Stepwise editing of a nanobody against the quinol monooxygenase YgiN

The starting design was a nanobody (VHH) of 118 residues, modelled against a site of helices, strands and loops on the quinol monooxygenase YgiN from Variovorax. All structures and binding outcomes described here were computed, and none was confirmed by experiment.

Target sequence: MKRMIRYRLKADCVAENERLAAAVYEELRRVRPAGLRYATFRLDDGVSFVHLVSYEENTATDTLTSLASFKAFTAGVRDRCEDPPVTTELKEIGSYGFFDR

Starting nanobody: EVQLVESGGGLVQPGGSLRLSCAASGYTSSIGDMGWYRQAPGKGREFVAAIRRSGSTTYADSVKGRFTISRDNSKNTVYLQMNSLRAEDTAVYYCAAEPKYSYFGNYWGQGTQVTVSS

Predicted complex (target, then binder):
């Protein structure tokens, strides 16, 4: 399973969004959930964000969303946005250096 | 679509207890986690507790040991038992339902007021 989430923030919410995201990565490094790949990028406009989420086959697909830090991140994410998050399902057509086995 | 209706809020003295309920209706087979969030005046919406269909729970540190979330999957209902309430627990409490397949796209209830005051 591979998904992309894209949204655009209110300019004064960028620092808060990045602080909350950093807490998620701190928890991920501690919990180390198996089969999850997760990345967050800020785009060149300084206010748009893309998250990539991937779970390996036969892996629980809720190990990211069940984290307390992730729930804290999402609690206000819509309120921080100018353009709300959109989730897009991805079909992998190739990968180099990301999803290699 | 999913609709959420909260109940059980009210006025309570410090140290008291309340039990919140939230019933989900509509396309409920699409729901994964259910949970509770709260918003005090002048503050952002804060995570309180969540529960998976499996019964696994997650709590915010500020409520651990005082609040208990539970779920009845047959009724599509989630409950929040709040004990040892404090003035800082005063907020509008919102029920949330997380879709299984959509990230960052919770369904929200209208909210129920909880006021903790002498």
């Amino acid at each position: 399973m591979k998904r992309m989430i894209r949204y655009r923030l209110k300019a004064d919410c960028v620092a808060e969004n990045e602080r909350l995201a950093a807490a998620v990565y701190e928890e991920l490094r501690r919990v180390r959930p198996a089969g999850l790949r997760y990345a967050t990028f800020r785009l060149d406009d300084g206010v748009s964000f893309v998250h990539l989420v991937s779970y390996e086959e036969n892996t629980a697909t809720d190990t990211l969303t069940s984290l307390a830090s992730f729930k804290a991140f999402t609690a206000g994410v819509r309120d921080r946005c100018e353009d709300p998050p959109v989730t897009t399902e991805l079909k992998e057509i190739g990968s180099y250096g990301f999803f290699d086995r | 679509e999913v609709q959420l209706v909260e109940s059980g809020g009210g006025l309570v003295q410090p140290g008291g207890s309340l039990r919140l309920s939230c019933a989900a209706s509509g396309y409920t087979s699409s729901i994964g986690d259910m949970g509770w969030y709260r918003q005090a005046p002048g503050k952002g919406r804060e995570f309180v507790a969540a529960i998976r269909r499996s019964g696994s729970t997650t709590y915010a540190d500020s409520v651990k040991g005082r609040f208990t979330i539970s779920r009845d999957n047959s009724k599509n209902t989630v409950y929040l038992q709040m004990n040892s309430l404090r003035a800082e627990d005063t907020a509008v409490y919102y029920c949330a339902a997380e879709p299984k397949y959509s990230y960052f796209g919770n369904y929200w209830g209208q909210g129920t007021q909880v006021t903790v005051s002498s």

Residues are numbered sequentially along each chain, not by an antibody scheme. The binder's CDR3 reached the target's strands: Y101 lay against target R3 and hydrogen-bonded to it through the backbone, while Y103 and F104 rested on a largely nonpolar surface around target I5. Binder Y37, F47, A50 and T58 met the helix running from target A68 to A75. Binder D33 and E98 formed salt bridges with target K71, and binder R52 paired with target D62.

Step 1. S56R left predicted binding about the same. The CDR2 serine had no persistent contact with the target, and arginine only grazed target S66, so the added length and charge apparently found little use. The starting design remained the running best.

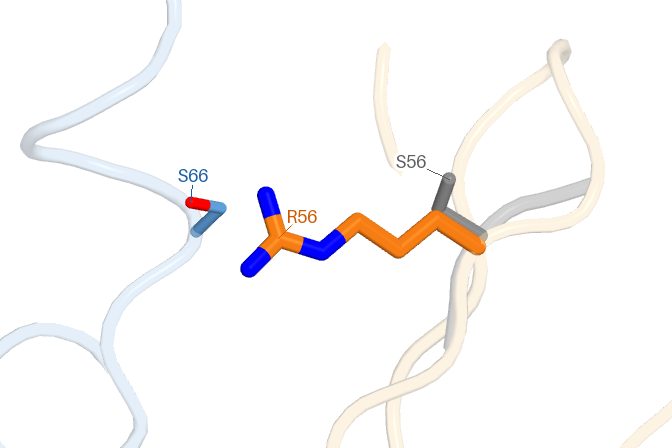
S56R beside target S66, with the old side chain in gray, the new one in orange and target residues in blue. Each close-up shows one of several predicted models, with close polar atoms joined by dashes; the text goes by what most predictions agree on, which may be fewer bonds.

Step 2. Y103G reduced predicted binding. The tyrosine had lain against target R3, I5, V53 and T65, whereas the glycine variant could not be placed with confidence. Glycine removes the ring and loosens the backbone, and either could have unsettled CDR3. The edit was dropped.

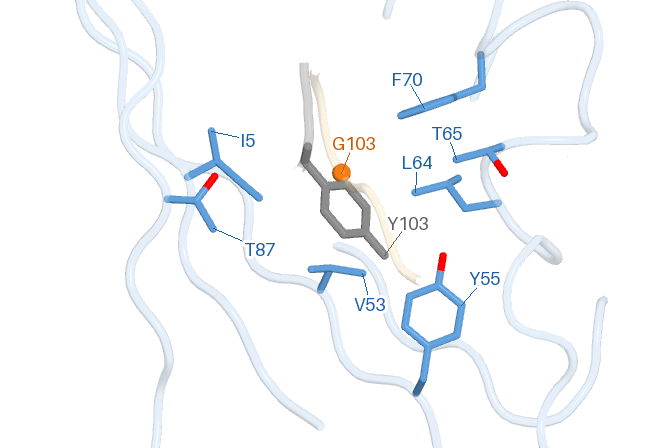
Y103G with target I5, V53, L64, T65 and F70.

Step 3. D33L was predicted to impair binding severely and was discarded. The CDR1 aspartate had formed a salt bridge with target K71, although it also sat near the like charge of target D62. With leucine, no reliable pose emerged, suggesting that the attraction mattered more than the repulsion.

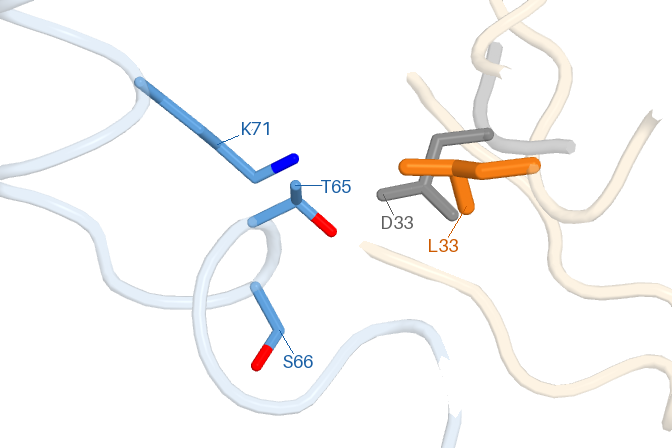
D33L with target T65, S66 and K71.

Step 4. Y103S made the nanobody less likely to bind, by the model, and was set aside. Its placement was uncertain, as with glycine. Serine keeps a hydroxyl and a less flexible backbone but cannot cover target I5 and V53, so the missing ring was the likelier cause.

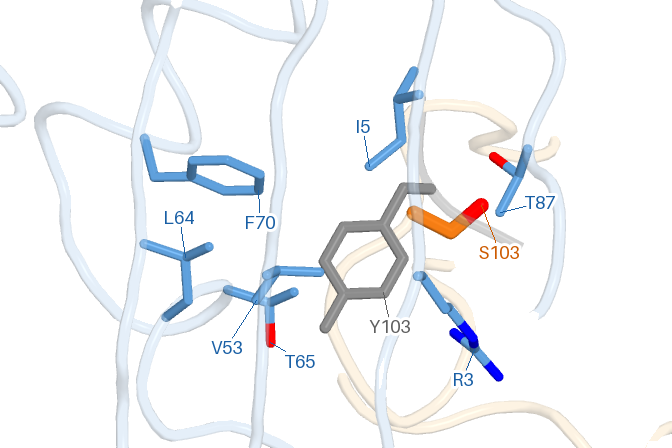
Y103S with target R3, I5, V53, L64 and T65.

Step 5. R52S sharply reduced predicted binding. The CDR2 arginine had rested against target D62 and formed a salt bridge with it, and the serine variant had no dependable pose. Serine offers neither the reach nor the charge for that pairing, on which this design appeared to rely. The running best was unchanged.

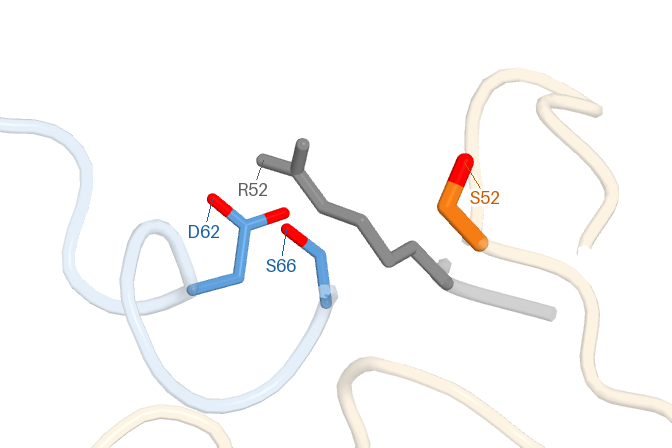
R52S with target D62 and S66.

Step 6. With D33S, predicted binding fell steeply, and the edit was rejected. The model could not settle on a complex. Serine is small and polar, so the bulk or hydrophobicity of leucine was probably not the whole problem in step 3; both lacked a charge to offer target K71.

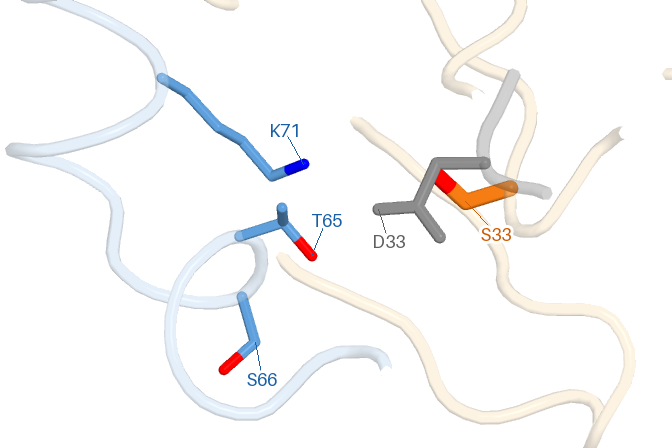
D33S with target T65, S66 and K71.

Step 7. Y101F made no appreciable difference to predicted binding and was not retained. Phenylalanine still lay against target R3, although the backbone hydrogen bond to that residue was no longer seen. The tyrosine hydroxyl seemed dispensable.

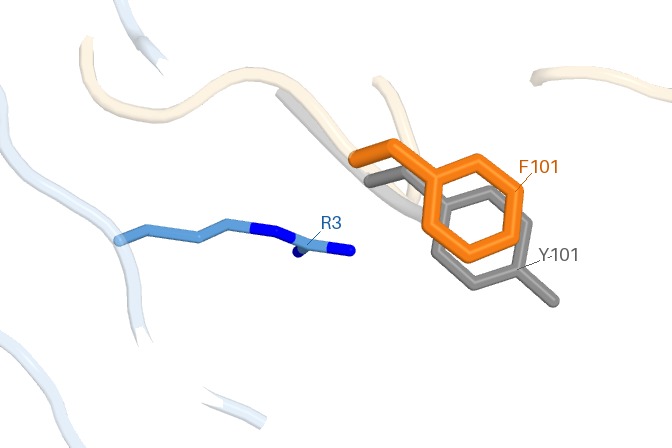
Y101F beside target R3.

Step 8. Y101G improved predicted binding and became the running best. Glycine gave up the ring's contact with target R3 but kept the backbone hydrogen bond. Elsewhere, binder F47 now met target A72, and binder Y103 reached target L64. A smaller, more flexible residue may have let the loop and framework settle more closely.

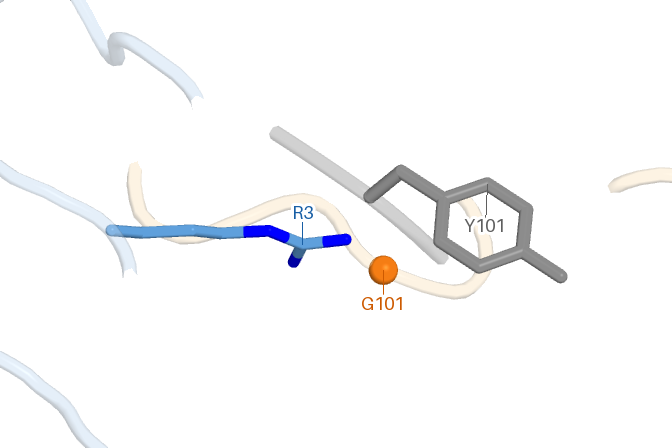
Y101G beside target R3.

Step 9. D33G left the running best far less likely to bind, by the model, and was dropped. The aspartate had still been paired with target K71, and without it the pose became uncertain. The improvement from Y101G evidently did not make up for losing this side chain.

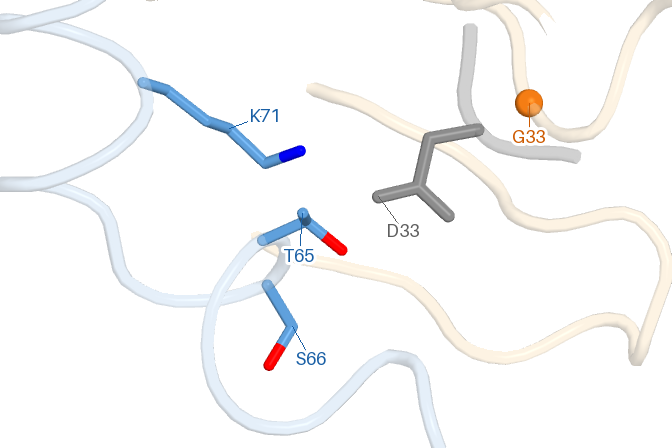
D33G with target T65, S66 and K71.

Step 10. P99R/N106K was predicted to improve binding, and both CDR3 edits were carried forward. Binder K106 hydrogen-bonded to target T74, where the shorter asparagine had made no lasting contact; position 99 had none before or after. Binder Y103 gained contact with target Y55, while binder F104 lost a backbone hydrogen bond to target R78. The lysine's reach offered one explanation, but replacing proline could also have reshaped the loop, and the effects were not separated.

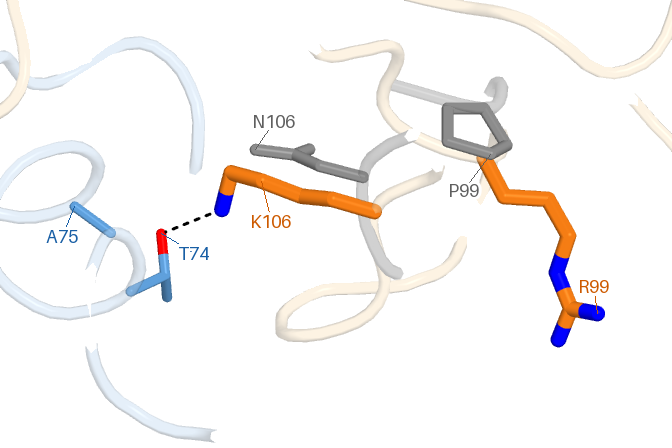
P99R/N106K with target T74 and A75.

Step 11. D33Y greatly reduced predicted binding and was not kept. The aspartate's salt bridge to target K71 gave way to a complex that could not be modelled confidently. An aromatic ring can interact favorably with lysine, but here it seemed no substitute for a carboxylate.

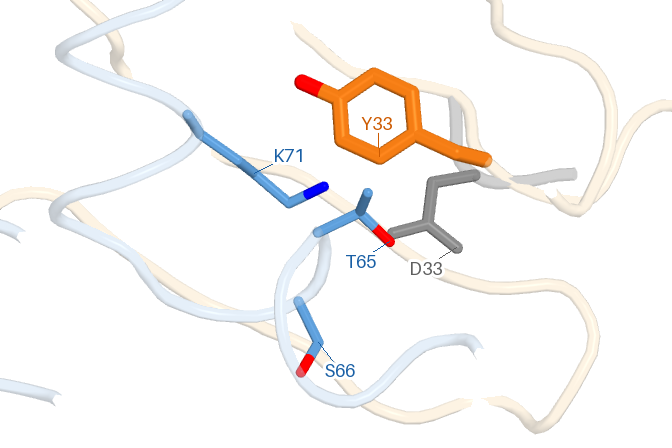
D33Y, laid onto the earlier design's pose, with target T65, S66 and K71.

Step 12. E98A/Y103N impaired predicted binding, leaving the running best as it was. Alanine removed the salt bridge from binder position 98 to target K71. Asparagine at 103 hydrogen-bonded to target R3 and still touched I5, but no longer covered V53, Y55, L64 or T65. Either the lost charge pair or the lost packing could have been responsible.

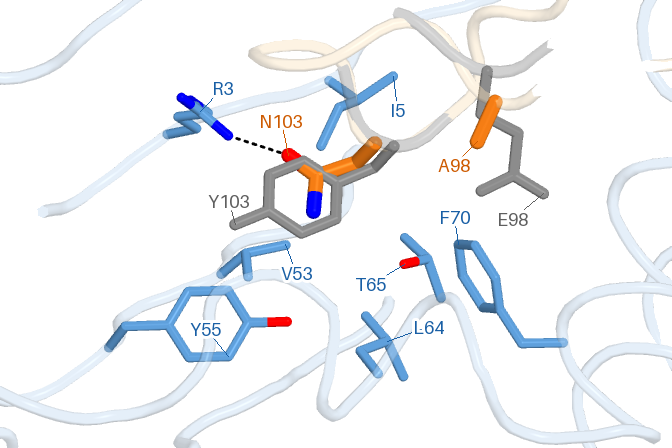
E98A/Y103N with target R3, I5, V53, Y55, L64 and T65.

Step 13. R52S, now made in the design carrying Y101G/P99R/N106K, improved predicted binding and became the running best. The arginine had formed a salt bridge with target D62 and a hydrogen bond with target S66, while serine made no persistent contact, so the contacts did not explain the gain. The reversal from step 5 suggested that the edited CDR3 now held the pose well enough to spare a long, flexible side chain that is costly to immobilize.

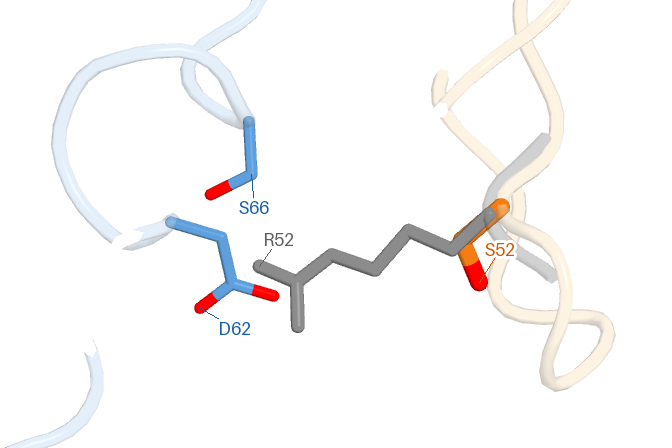
R52S with target D62 and S66.

Step 14. F104W was predicted to impair binding heavily and was rejected. Tryptophan touched the same target residues as phenylalanine: I5, Y7, H51, F70, F73, T74, V77 and P85. However, binder T58 lost its hydrogen bond to the backbone of target S66. The larger ring may have fitted this pocket between strands and helix only by shifting the rest of the nanobody.

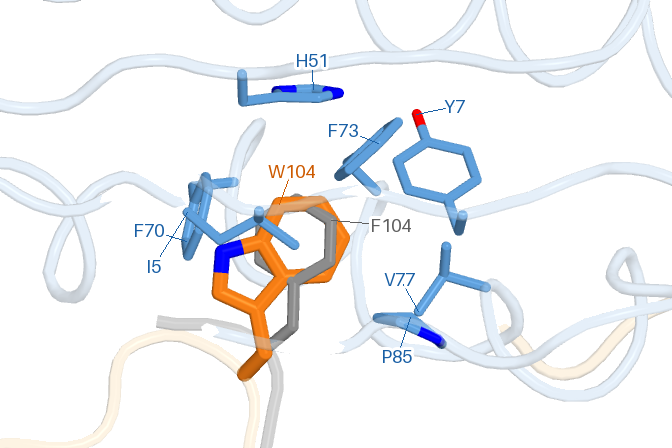
F104W with target I5, Y7, H51, F70, F73, V77 and P85.

Step 15. After S102Y, predicted binding was essentially unchanged. Serine had only brushed target R3, and tyrosine added just a glancing contact with target T87. The ring apparently found no surface to bury itself against, and the running best kept its serine.

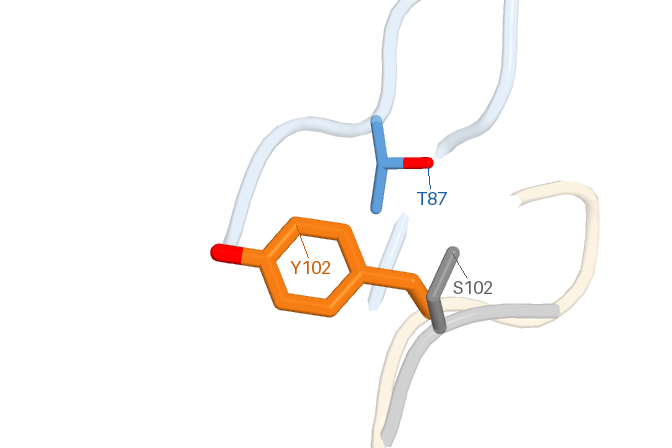
S102Y beside target T87.

Step 16. Y103H/K106N reduced predicted binding, and neither edit was kept. Histidine hydrogen-bonded to target R3 and Y55 and touched F70, but left V53 and L64 uncovered. Asparagine at 106 lost the hydrogen bond to target T74, and binder F104 drew away from target Y7, H51 and F70. The new polar contacts seemingly did not repay these losses, though the blame could not be assigned to either edit alone.

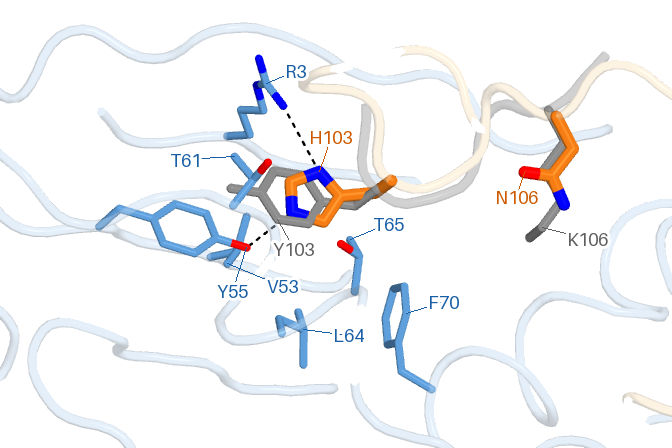
Y103H/K106N with target R3, V53, Y55, L64, T65 and F70.

Step 17. A50L/G101Y made binding far less likely, by the model, and was discarded. Binder A50 had sat against target K71 and binder G101 had hydrogen-bonded to target R3, but the variant had no trustworthy pose. The starting design had accommodated Y101, so crowding of K71 by leucine was a plausible, though unproven, cause.

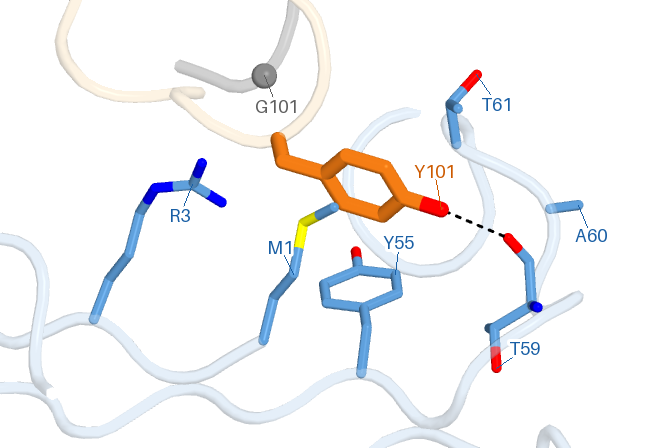
The G101Y edit with target M1, R3, Y55 and T61.

Step 18. T58N lowered predicted binding by a wide margin and was not adopted. Like threonine, asparagine hydrogen-bonded to the backbone of target S66 and lay against target A68. These contacts did not account for the loss, although threonine's compact, branched shape may have suited the site better.

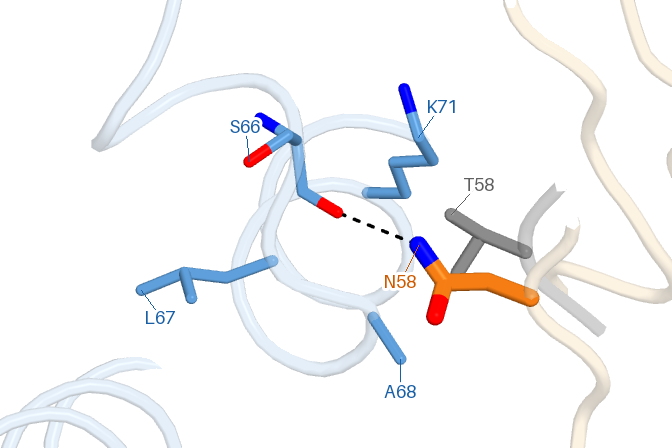
T58N with target S66, L67, A68 and K71.

Step 19. D33N greatly impaired predicted binding, and the running best stood. The salt bridge disappeared, and asparagine only skimmed target T65, S66 and K71. Because asparagine is nearly the same size and shape as aspartate, this was the clearest indication that the position needed a negative charge.

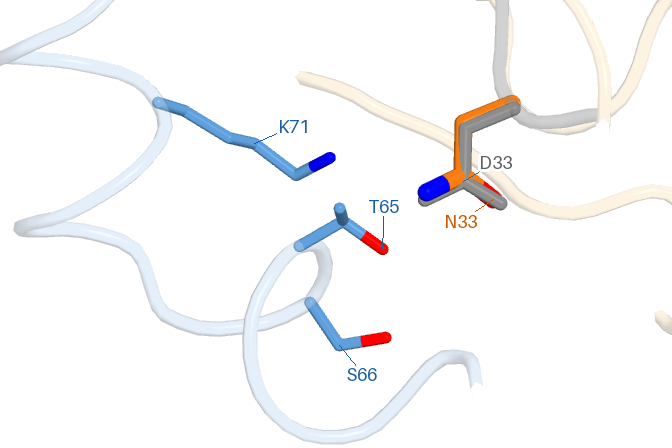
D33N with target T65, S66 and K71.

The best design overall came from step 13 and carried R52S/P99R/Y101G/N106K. It was predicted to bind far better than the starting design, with a confidently modelled interface.

Final nanobody: EVQLVESGGGLVQPGGSLRLSCAASGYTSSIGDMGWYRQAPGKGREFVAAISRSGSTTYADSVKGRFTISRDNSKNTVYLQMNSLRAEDTAVYYCAAERKGSYFGKYWGQGTQVTVSS

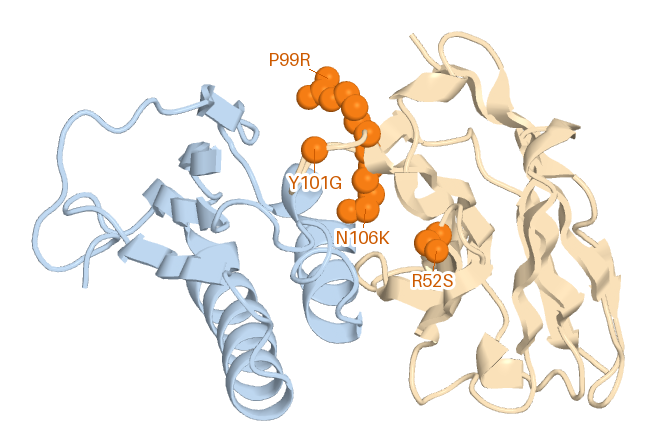
The whole final complex, with the target in pale blue, the binder in pale orange and side chains that differ from the start as orange spheres.

Against this target, the predictions favored negative charge around target K71 and closely fitted aromatic rings on the nonpolar surface beside it. Binder D33 tolerated none of the neutral replacements tried; binder E98 shared its partner but was never tested alone. Binder position 104 favored phenylalanine over the bulkier tryptophan in the pocket, and position 103 favored tyrosine across target R3, V53, Y55, L64 and T65, where every variant with a smaller residue fared worse. Along the helix, binder T58 was preferred to asparagine, while Y37, F47 and the small A50 supplied packing, with less direct evidence for their importance.

Around this core, the predictions favored glycine at binder position 101, hydrogen-bonded to target R3 through its backbone, and K106 reaching target T74, tested as a gain only together with R99. Serine at binder position 52 was favored only after CDR3 had been edited, and larger side chains at 56 and 102 added nothing. The changes to avoid, by the model, were neutralizing D33, shrinking Y103, enlarging F104 and exchanging T58 for asparagine.